# Fitting a nanobody to a ferritin-like domain from Fulvivirga

The surface this nanobody covers is largely helical and lies near the C-terminus of its target, a ferritin-like domain-containing protein from Fulvivirga. Acidic and basic side chains mingle there with leucine, methionine and tyrosine. All structures and binding effects described here are computed, not measured.

Target sequence: MNKDLEKNIKKLVKINLDAHEGYKTAADNVNDNLLNTFLSQCAKDRKSYALSLAREINIEPDEISTHFKADLHRVWMDLRTSPQKFNAKTVLKECERGEKHAVEAYDDVVKENKYPASLEKQIRLQRDEINNKFDRIREMEKEYDLKDDMRNQQTSVP

Starting nanobody: QVQLQESGGGLVQPGGSLRLSCAASGRDASGSVVSWFRQAPGKEREFVAVAFGLLRETFYADSVQGRFTVSRDDAKNTVYLQMNSLKPEDTAVYYCAIVRKGDSGVRVDYWGQGTQVTVSS

A model of the two together, with the target as the first chain:
Amino acid sequence: MNKDLEKNIKKLVKINLDAHEGYKTAADNVNDNLLNTFLSQCAKDRKSYALSLAREINIEPDEISTHFKADLHRVWMDLRTSPQKFNAKTVLKECERGEKHAVEAYDDVVKENKYPASLEKQIRLQRDEINNKFDRIREMEKEYDLKDDMRNQQTSVP
Amino acid sequence: QVQLQESGGGLVQPGGSLRLSCAASGRDASGSVVSWFRQAPGKEREFVAVAFGLLRETFYADSVQGRFTVSRDDAKNTVYLQMNSLKPEDTAVYYCAIVRKGDSGVRVDYWGQGTQVTVSS
Repeated sequence: MNKDLEKNIKKLVKINLDAHEGYKTAADNVNDNLLNTFLSQCAKDRKSYALSLAREINIEPDEISTHFKADLHRVWMDLRTSPQKFNAKTVLKECERGEKHAVEAYDDVVKENKYPASLEKQIRLQRDEINNKFDRIREMEKEYDLKDDMRNQQTSVP
Repeated sequence: QVQLQESGGGLVQPGGSLRLSCAASGRDASGSVVSWFRQAPGKEREFVAVAFGLLRETFYADSVQGRFTVSRDDAKNTVYLQMNSLKPEDTAVYYCAIVRKGDSGVRVDYWGQGTQVTVSS
């Protein structure tokens, strides 16, 4: 694997490790069991993507901490550093921002190089799964907005 | 294209119970927000209860909180309204609806045809 491909895969590994930590923090800051379960699963999925991509560059799971520091990325920094200032809806906004960043990074990585067919398929499948989570998070935000409207308009309908 | 059909209405004595059903057809509504509304004679239609699709939360009007329970059976594409401790002021036509966030409030995408609930001795 040439050095440019390896560098791009390392970028995706780090993005997924950062998102894993971000989703864990998000899950810890919601009181709803369903939302906690959804965000915890997102954290597991992003860790799985990171490990899968790391193997493509000959980094085994027990070597992750040697090659990648769990440092704060700006996309997740506000949630990671001040989680007590977030409610369920604002947690989802941070997750939306993180997923959008990841989808853009995946698209850039695929565009910048040619990959072996199996690796390109993996990257594109992960990208599509991340984008599906992005869309689902946006729909959850709309449901919170709707709940707020229903609380404020209990006695009338349009 | 969705059609909603309510059932389970009827005449019941004060303190009694009824279970309304809202069956959806035309497409899977399992991810949709389904809400119950009611309209008493001479009054405007009012919110009763909602089952959110993705959040899987429920929310109730103050007048029915603790007496009514909304639930869903995604396998049957159906939402239920369990109404307990019924009062004469609960007398109304009950509608189910698929709703979403509109520009300035609740937007109704589809209405059911309604089912009559009458609470009288």

Residues are numbered sequentially along each chain, without an antibody numbering scheme. Every edit is made in the nanobody and compared with the running best.

At the outset, the nanobody's CDR2 lies across target residues E139 to R151 and reaches D32 and L34. CDR3 meets the target's D145, L146, D149 and M150, while the framework touches Q154 and V157.

## Round 1: G53E

G53E, in CDR2, is predicted to improve binding and becomes the running best. Glutamate keeps the glycine's backbone hydrogen bond to target E143, but places a negative charge near that acidic residue, and nanobody L55 loses touch with target M140. These contacts do not explain the gain. Possibly, replacing flexible glycine steadies the loop.

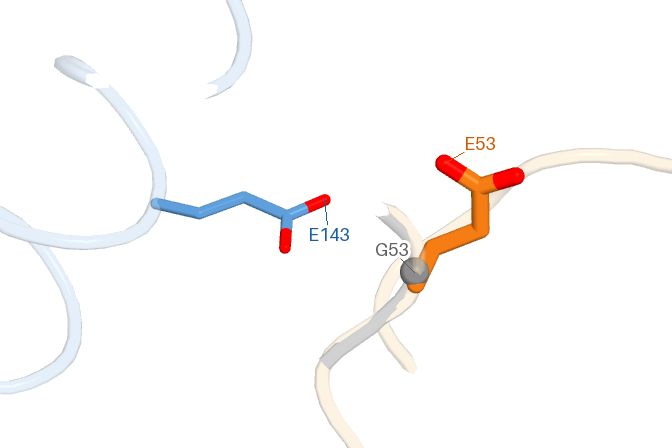
G53E beside target E143, with the old side chain in gray, the new one in orange and target residues in blue. Throughout, dashed lines are the polar contacts of just the one model drawn; the text counts only contacts that most of the models share.

## Round 2: F52V

F52V, also in CDR2, is predicted to impair binding severely and is discarded. The phenylalanine ring rests against target E143, L146 and K147, whereas valine reaches only E143. Nanobody L55 gains contact with target M140, and V99 with L146, without making up the loss. The site probably needs a broad nonpolar face to cover the leucine and the hydrocarbon stems of its charged neighbors.

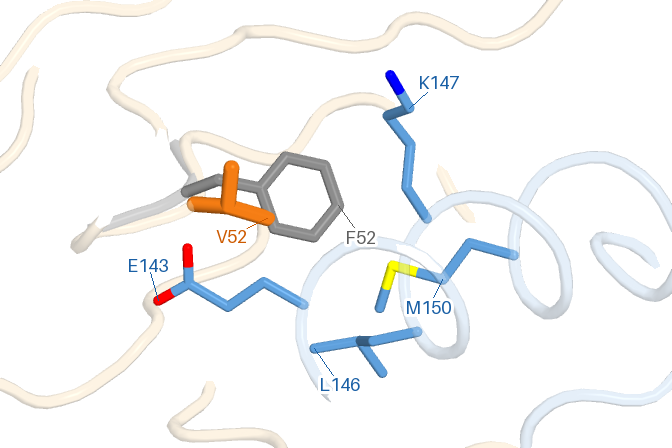
F52V with target E143, L146, K147 and M150.

## Round 3: R56Q

With R56Q in CDR2, predicted binding is essentially unchanged, so the running best stands. Arginine and glutamine both lean on target L34, suggesting that this contact does not need a positive charge.

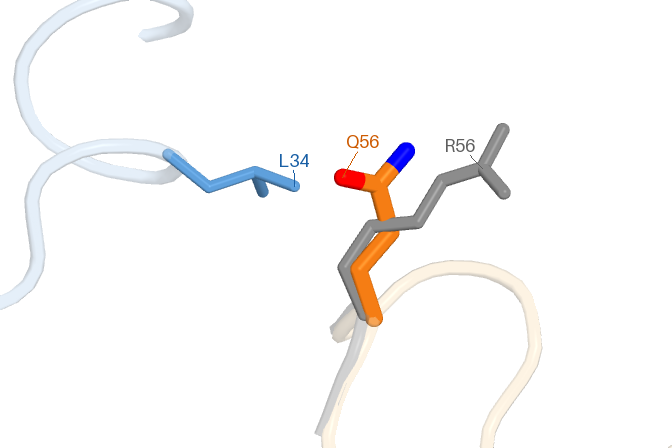
R56Q next to target L34.

## Round 4: G102S

The CDR3 edit G102S is predicted to make little difference and is not kept. Neither glycine nor serine touches the target consistently. The neighboring K101 picks up contact with target K142, to no evident benefit.

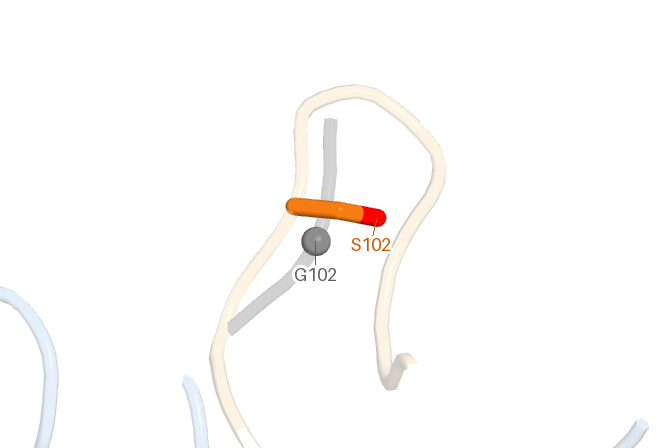
G102S, with no target residue close enough to be drawn.

## Round 5: E53K and R56Q

Together, E53K and R56Q leave predicted binding about where it was, and neither is retained. Lysine removes the like-charge pairing with target E143 and preserves the backbone hydrogen bond, while glutamine still meets L34. Nanobody V99 loses contact with target M150. Relieving the apparent repulsion brings no net gain in this combination.

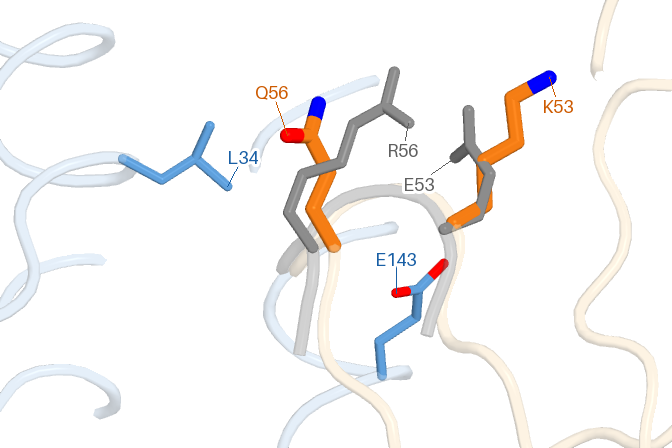
E53K and R56Q with target E143 and L34.

## Round 6: F52P

F52P is predicted to impair binding sharply and is dropped. Like valine, proline touches target E143 but gives up L146 and K147. Surrounding contacts also shift: nanobody V33 leaves E143 and R56 leaves L34, while F37, L55 and V99 gain nonpolar contacts. Proline may strain the backbone, but the explanation it shares with valine is the missing aromatic ring.

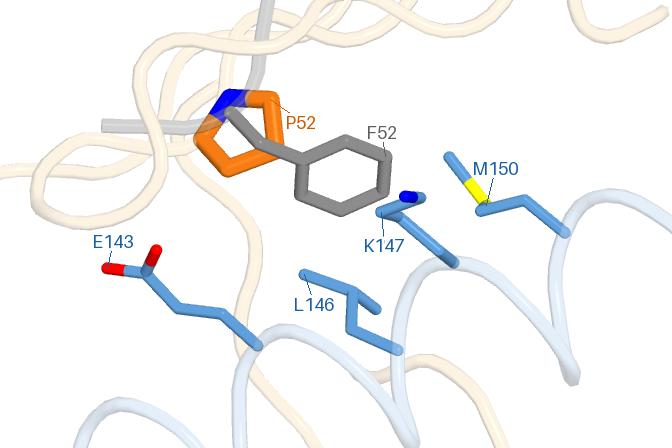
F52P with target E143, L146, K147 and M150.

## Round 7: E53K and R100K

Pairing E53K with R100K in CDR3 has no appreciable predicted effect, and the running best stays. K53 again holds the backbone bond to target E143 without the opposing negative charge. Position 100 only grazes target L146 as either arginine or lysine, so this conservative exchange has little interface to alter.

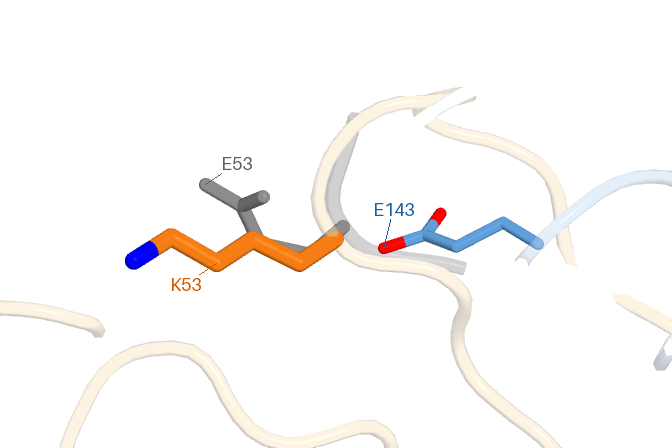
E53K beside target E143.

## Round 8: E53K

On its own, E53K is predicted to leave binding much the same and is set aside. The like-charge pairing disappears, but lysine forms no salt bridge with target E143. In this setting, the backbone bond seems indifferent to which charge the side chain carries.

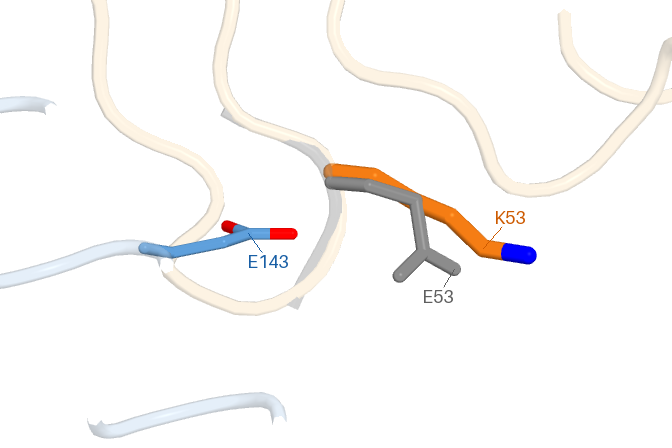
The single edit E53K with target E143.

## Round 9: L54K

Predicted binding holds level with L54K in CDR2, which is not adopted. Lysine keeps leucine's contacts with target E139, M140 and E143, including the backbone bond to E143, and nanobody L55 regains M140. Its long hydrocarbon stem plausibly substitutes for leucine, while its charge forms no salt bridge with the nearby glutamates.

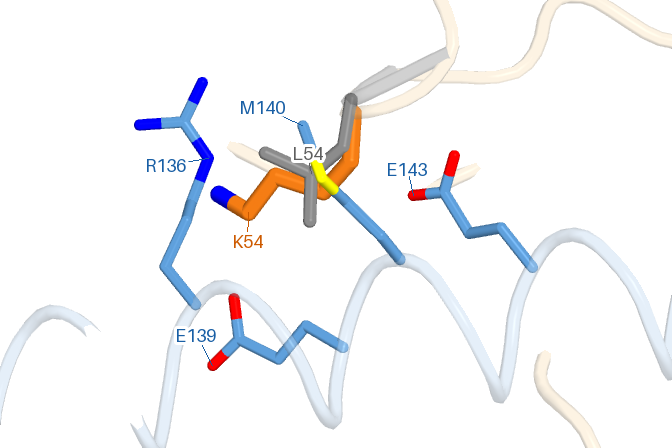
L54K among target R136, E139, M140 and E143.

## Round 10: V99I

V99I, in CDR3, is neutral for predicted binding, so valine stays. The larger isoleucine retains target M150 and also reaches L146. The added contact may be worth little because nanobody V33 and F52 already cover that leucine.

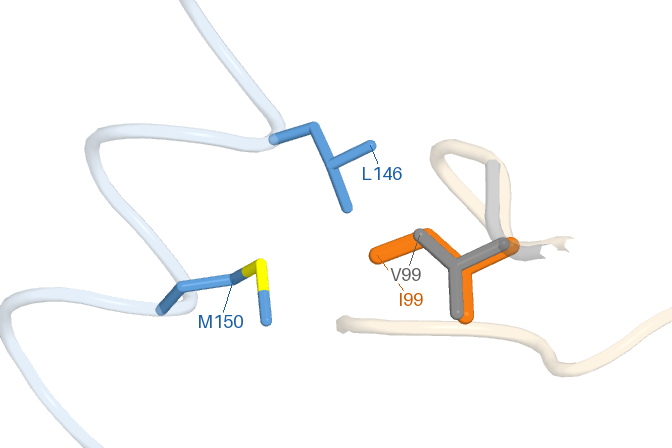
V99I with target L146 and M150.

## Round 11: L54W and E57W

The CDR2 pair L54W and E57W is predicted to improve binding, and both edits enter the running best. W54 keeps leucine's contacts and backbone bond and extends to target R136. Position 57 gives up a salt bridge with target K147, but also sheds an unfavorable approach to acidic D32. W57 instead hydrogen-bonds to D32 and lies against E143, Y144 and K147.

Elsewhere, nanobody F52 gains target M150, while V99 loses M150 and V106 loses L146. Broad indole rings probably suit this surface by covering long side chains, although neither edit is tested alone and the credit cannot be divided.

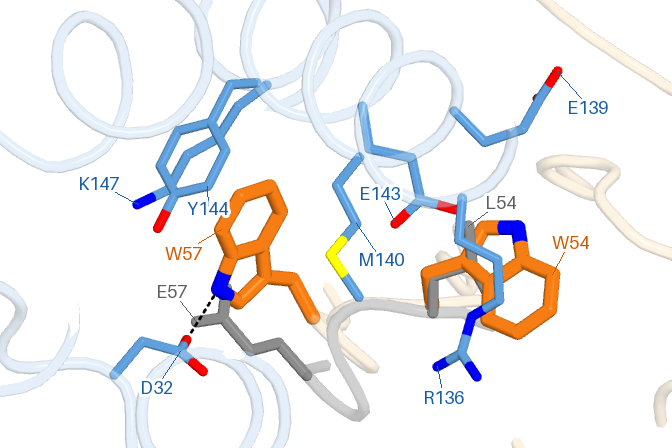
L54W and E57W with target D32, R136, E139, M140, E143, Y144 and K147.

## Round 12: F52Y and R100K

Combined, F52Y and R100K are predicted to impair binding, and the running best remains. Tyrosine keeps phenylalanine's contacts with target E143, L146 and M150 and hydrogen-bonds to the backbone of L146 and K147, but no longer nestles against K147. Position 100 still just brushes L146.

Tyrosine is the likelier cause, since R100K appears harmless in round 7, though this round does not isolate it. Its hydroxyl may displace the ring or cost more to strip of water than the new bonds repay.

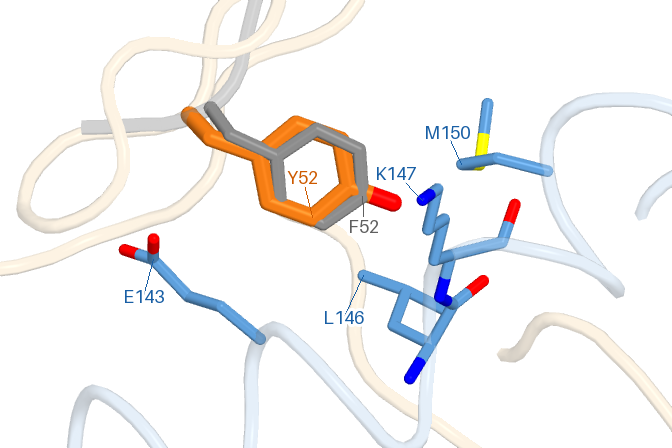
F52Y with target E143, L146, K147 and M150.

## Round 13: V50G and F52Y

V50G and F52Y, both in CDR2, are predicted to impair binding greatly and are not carried forward. The model cannot place this nanobody reliably, so its new contacts are unknown. In the running best, V50 and F52 both touch target M150. Removing the valine side chain while adding a hydroxyl nearby might disrupt that nonpolar cluster.

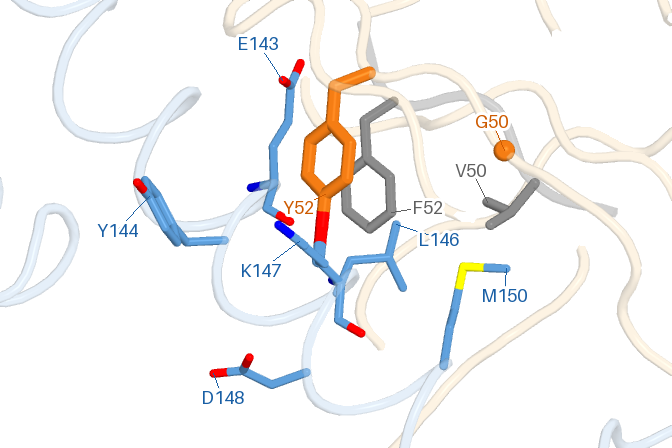
V50G and F52Y near target E143, Y144, L146, K147, D148 and M150.

## Round 14: S35L and F59Y

S35L in CDR1 and F59Y in CDR2 are together predicted to impair binding heavily, and both are discarded. The modelled arrangement is again too uncertain to interpret. Beforehand, S35 sits at the fringe of target M150, and F59 spans K147, M150, R151 and Q154. Leucine could crowd the interface, or the hydroxyl could disturb the ring's fit; either edit or both may be responsible.

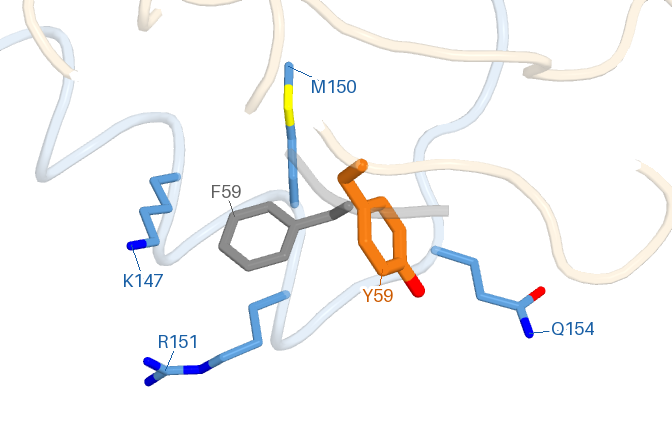
F59Y with target K147, M150, R151 and Q154.

## Round 15: E53K

Made alongside W54 and W57, E53K is predicted to improve binding and becomes the running best. Both glutamate and lysine make only the backbone bond to target E143 here, so the contacts do not account for the gain. A positive charge may complement the acidic surroundings once the tryptophans are present. The contrast with round 8 shows that an edit's predicted value can depend on its neighbors.

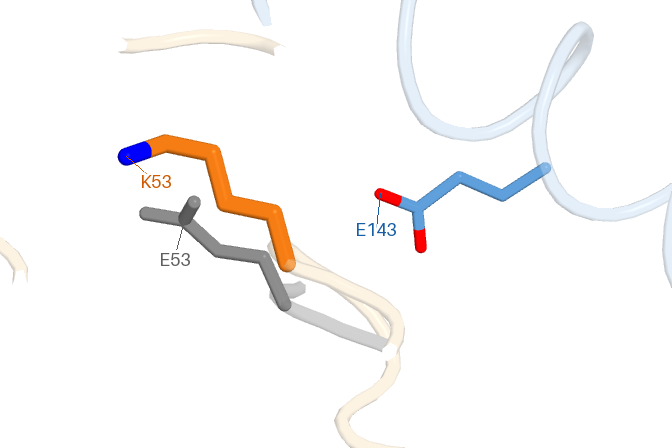
E53K next to target E143.

## What this target wants from a binder

The best design overall carries G53K, L54W and E57W. It is predicted to improve binding greatly over the starting nanobody, and its interface is modelled with confidence.

Final nanobody: QVQLQESGGGLVQPGGSLRLSCAASGRDASGSVVSWFRQAPGKEREFVAVAFKWLRWTFYADSVQGRFTVSRDDAKNTVYLQMNSLKPEDTAVYYCAIVRKGDSGVRVDYWGQGTQVTVSS

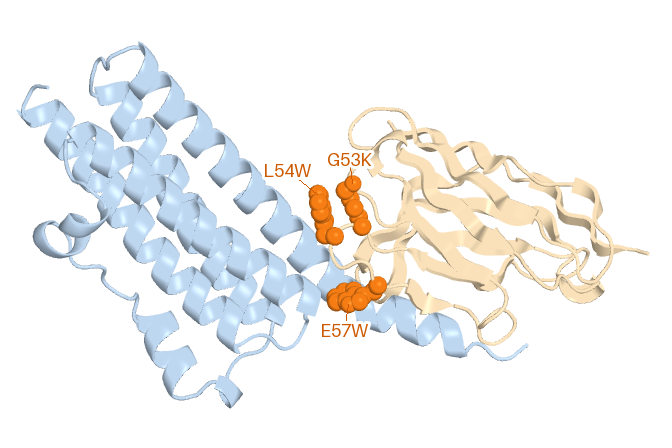
The whole final complex, with the target in pale blue, the nanobody in pale orange and side chains that differ from the start as orange spheres.

The predictions favor an interface carried by CDR2. Nanobody F52 covers target E143, L146, K147 and M150, and phenylalanine fares best of the residues tried there. The backbone at positions 53 to 55 hydrogen-bonds to E143. Tryptophans at 54 and 57 are favored as a pair, spreading from target R136 to K147, although the bond to D32 is absent from the final model. With that pair present, lysine is preferred to glutamate at 53.

Nonpolar nanobody residues F47, V50, F59 and V106 surround target M150, and K101 forms a salt bridge with target D149, though none is tested individually. Nanobody positions 56, 99, 100 and 102 appear to tolerate the modest changes tried.

The predictions argue against shrinking F52 and, less directly, against giving it a hydroxyl. They also disfavor the paired changes at 50 and 52 and at 35 and 59, around target M150. Overall, they favor broad aromatic coverage of this helical surface, with the backbone bonds to target E143 preserved.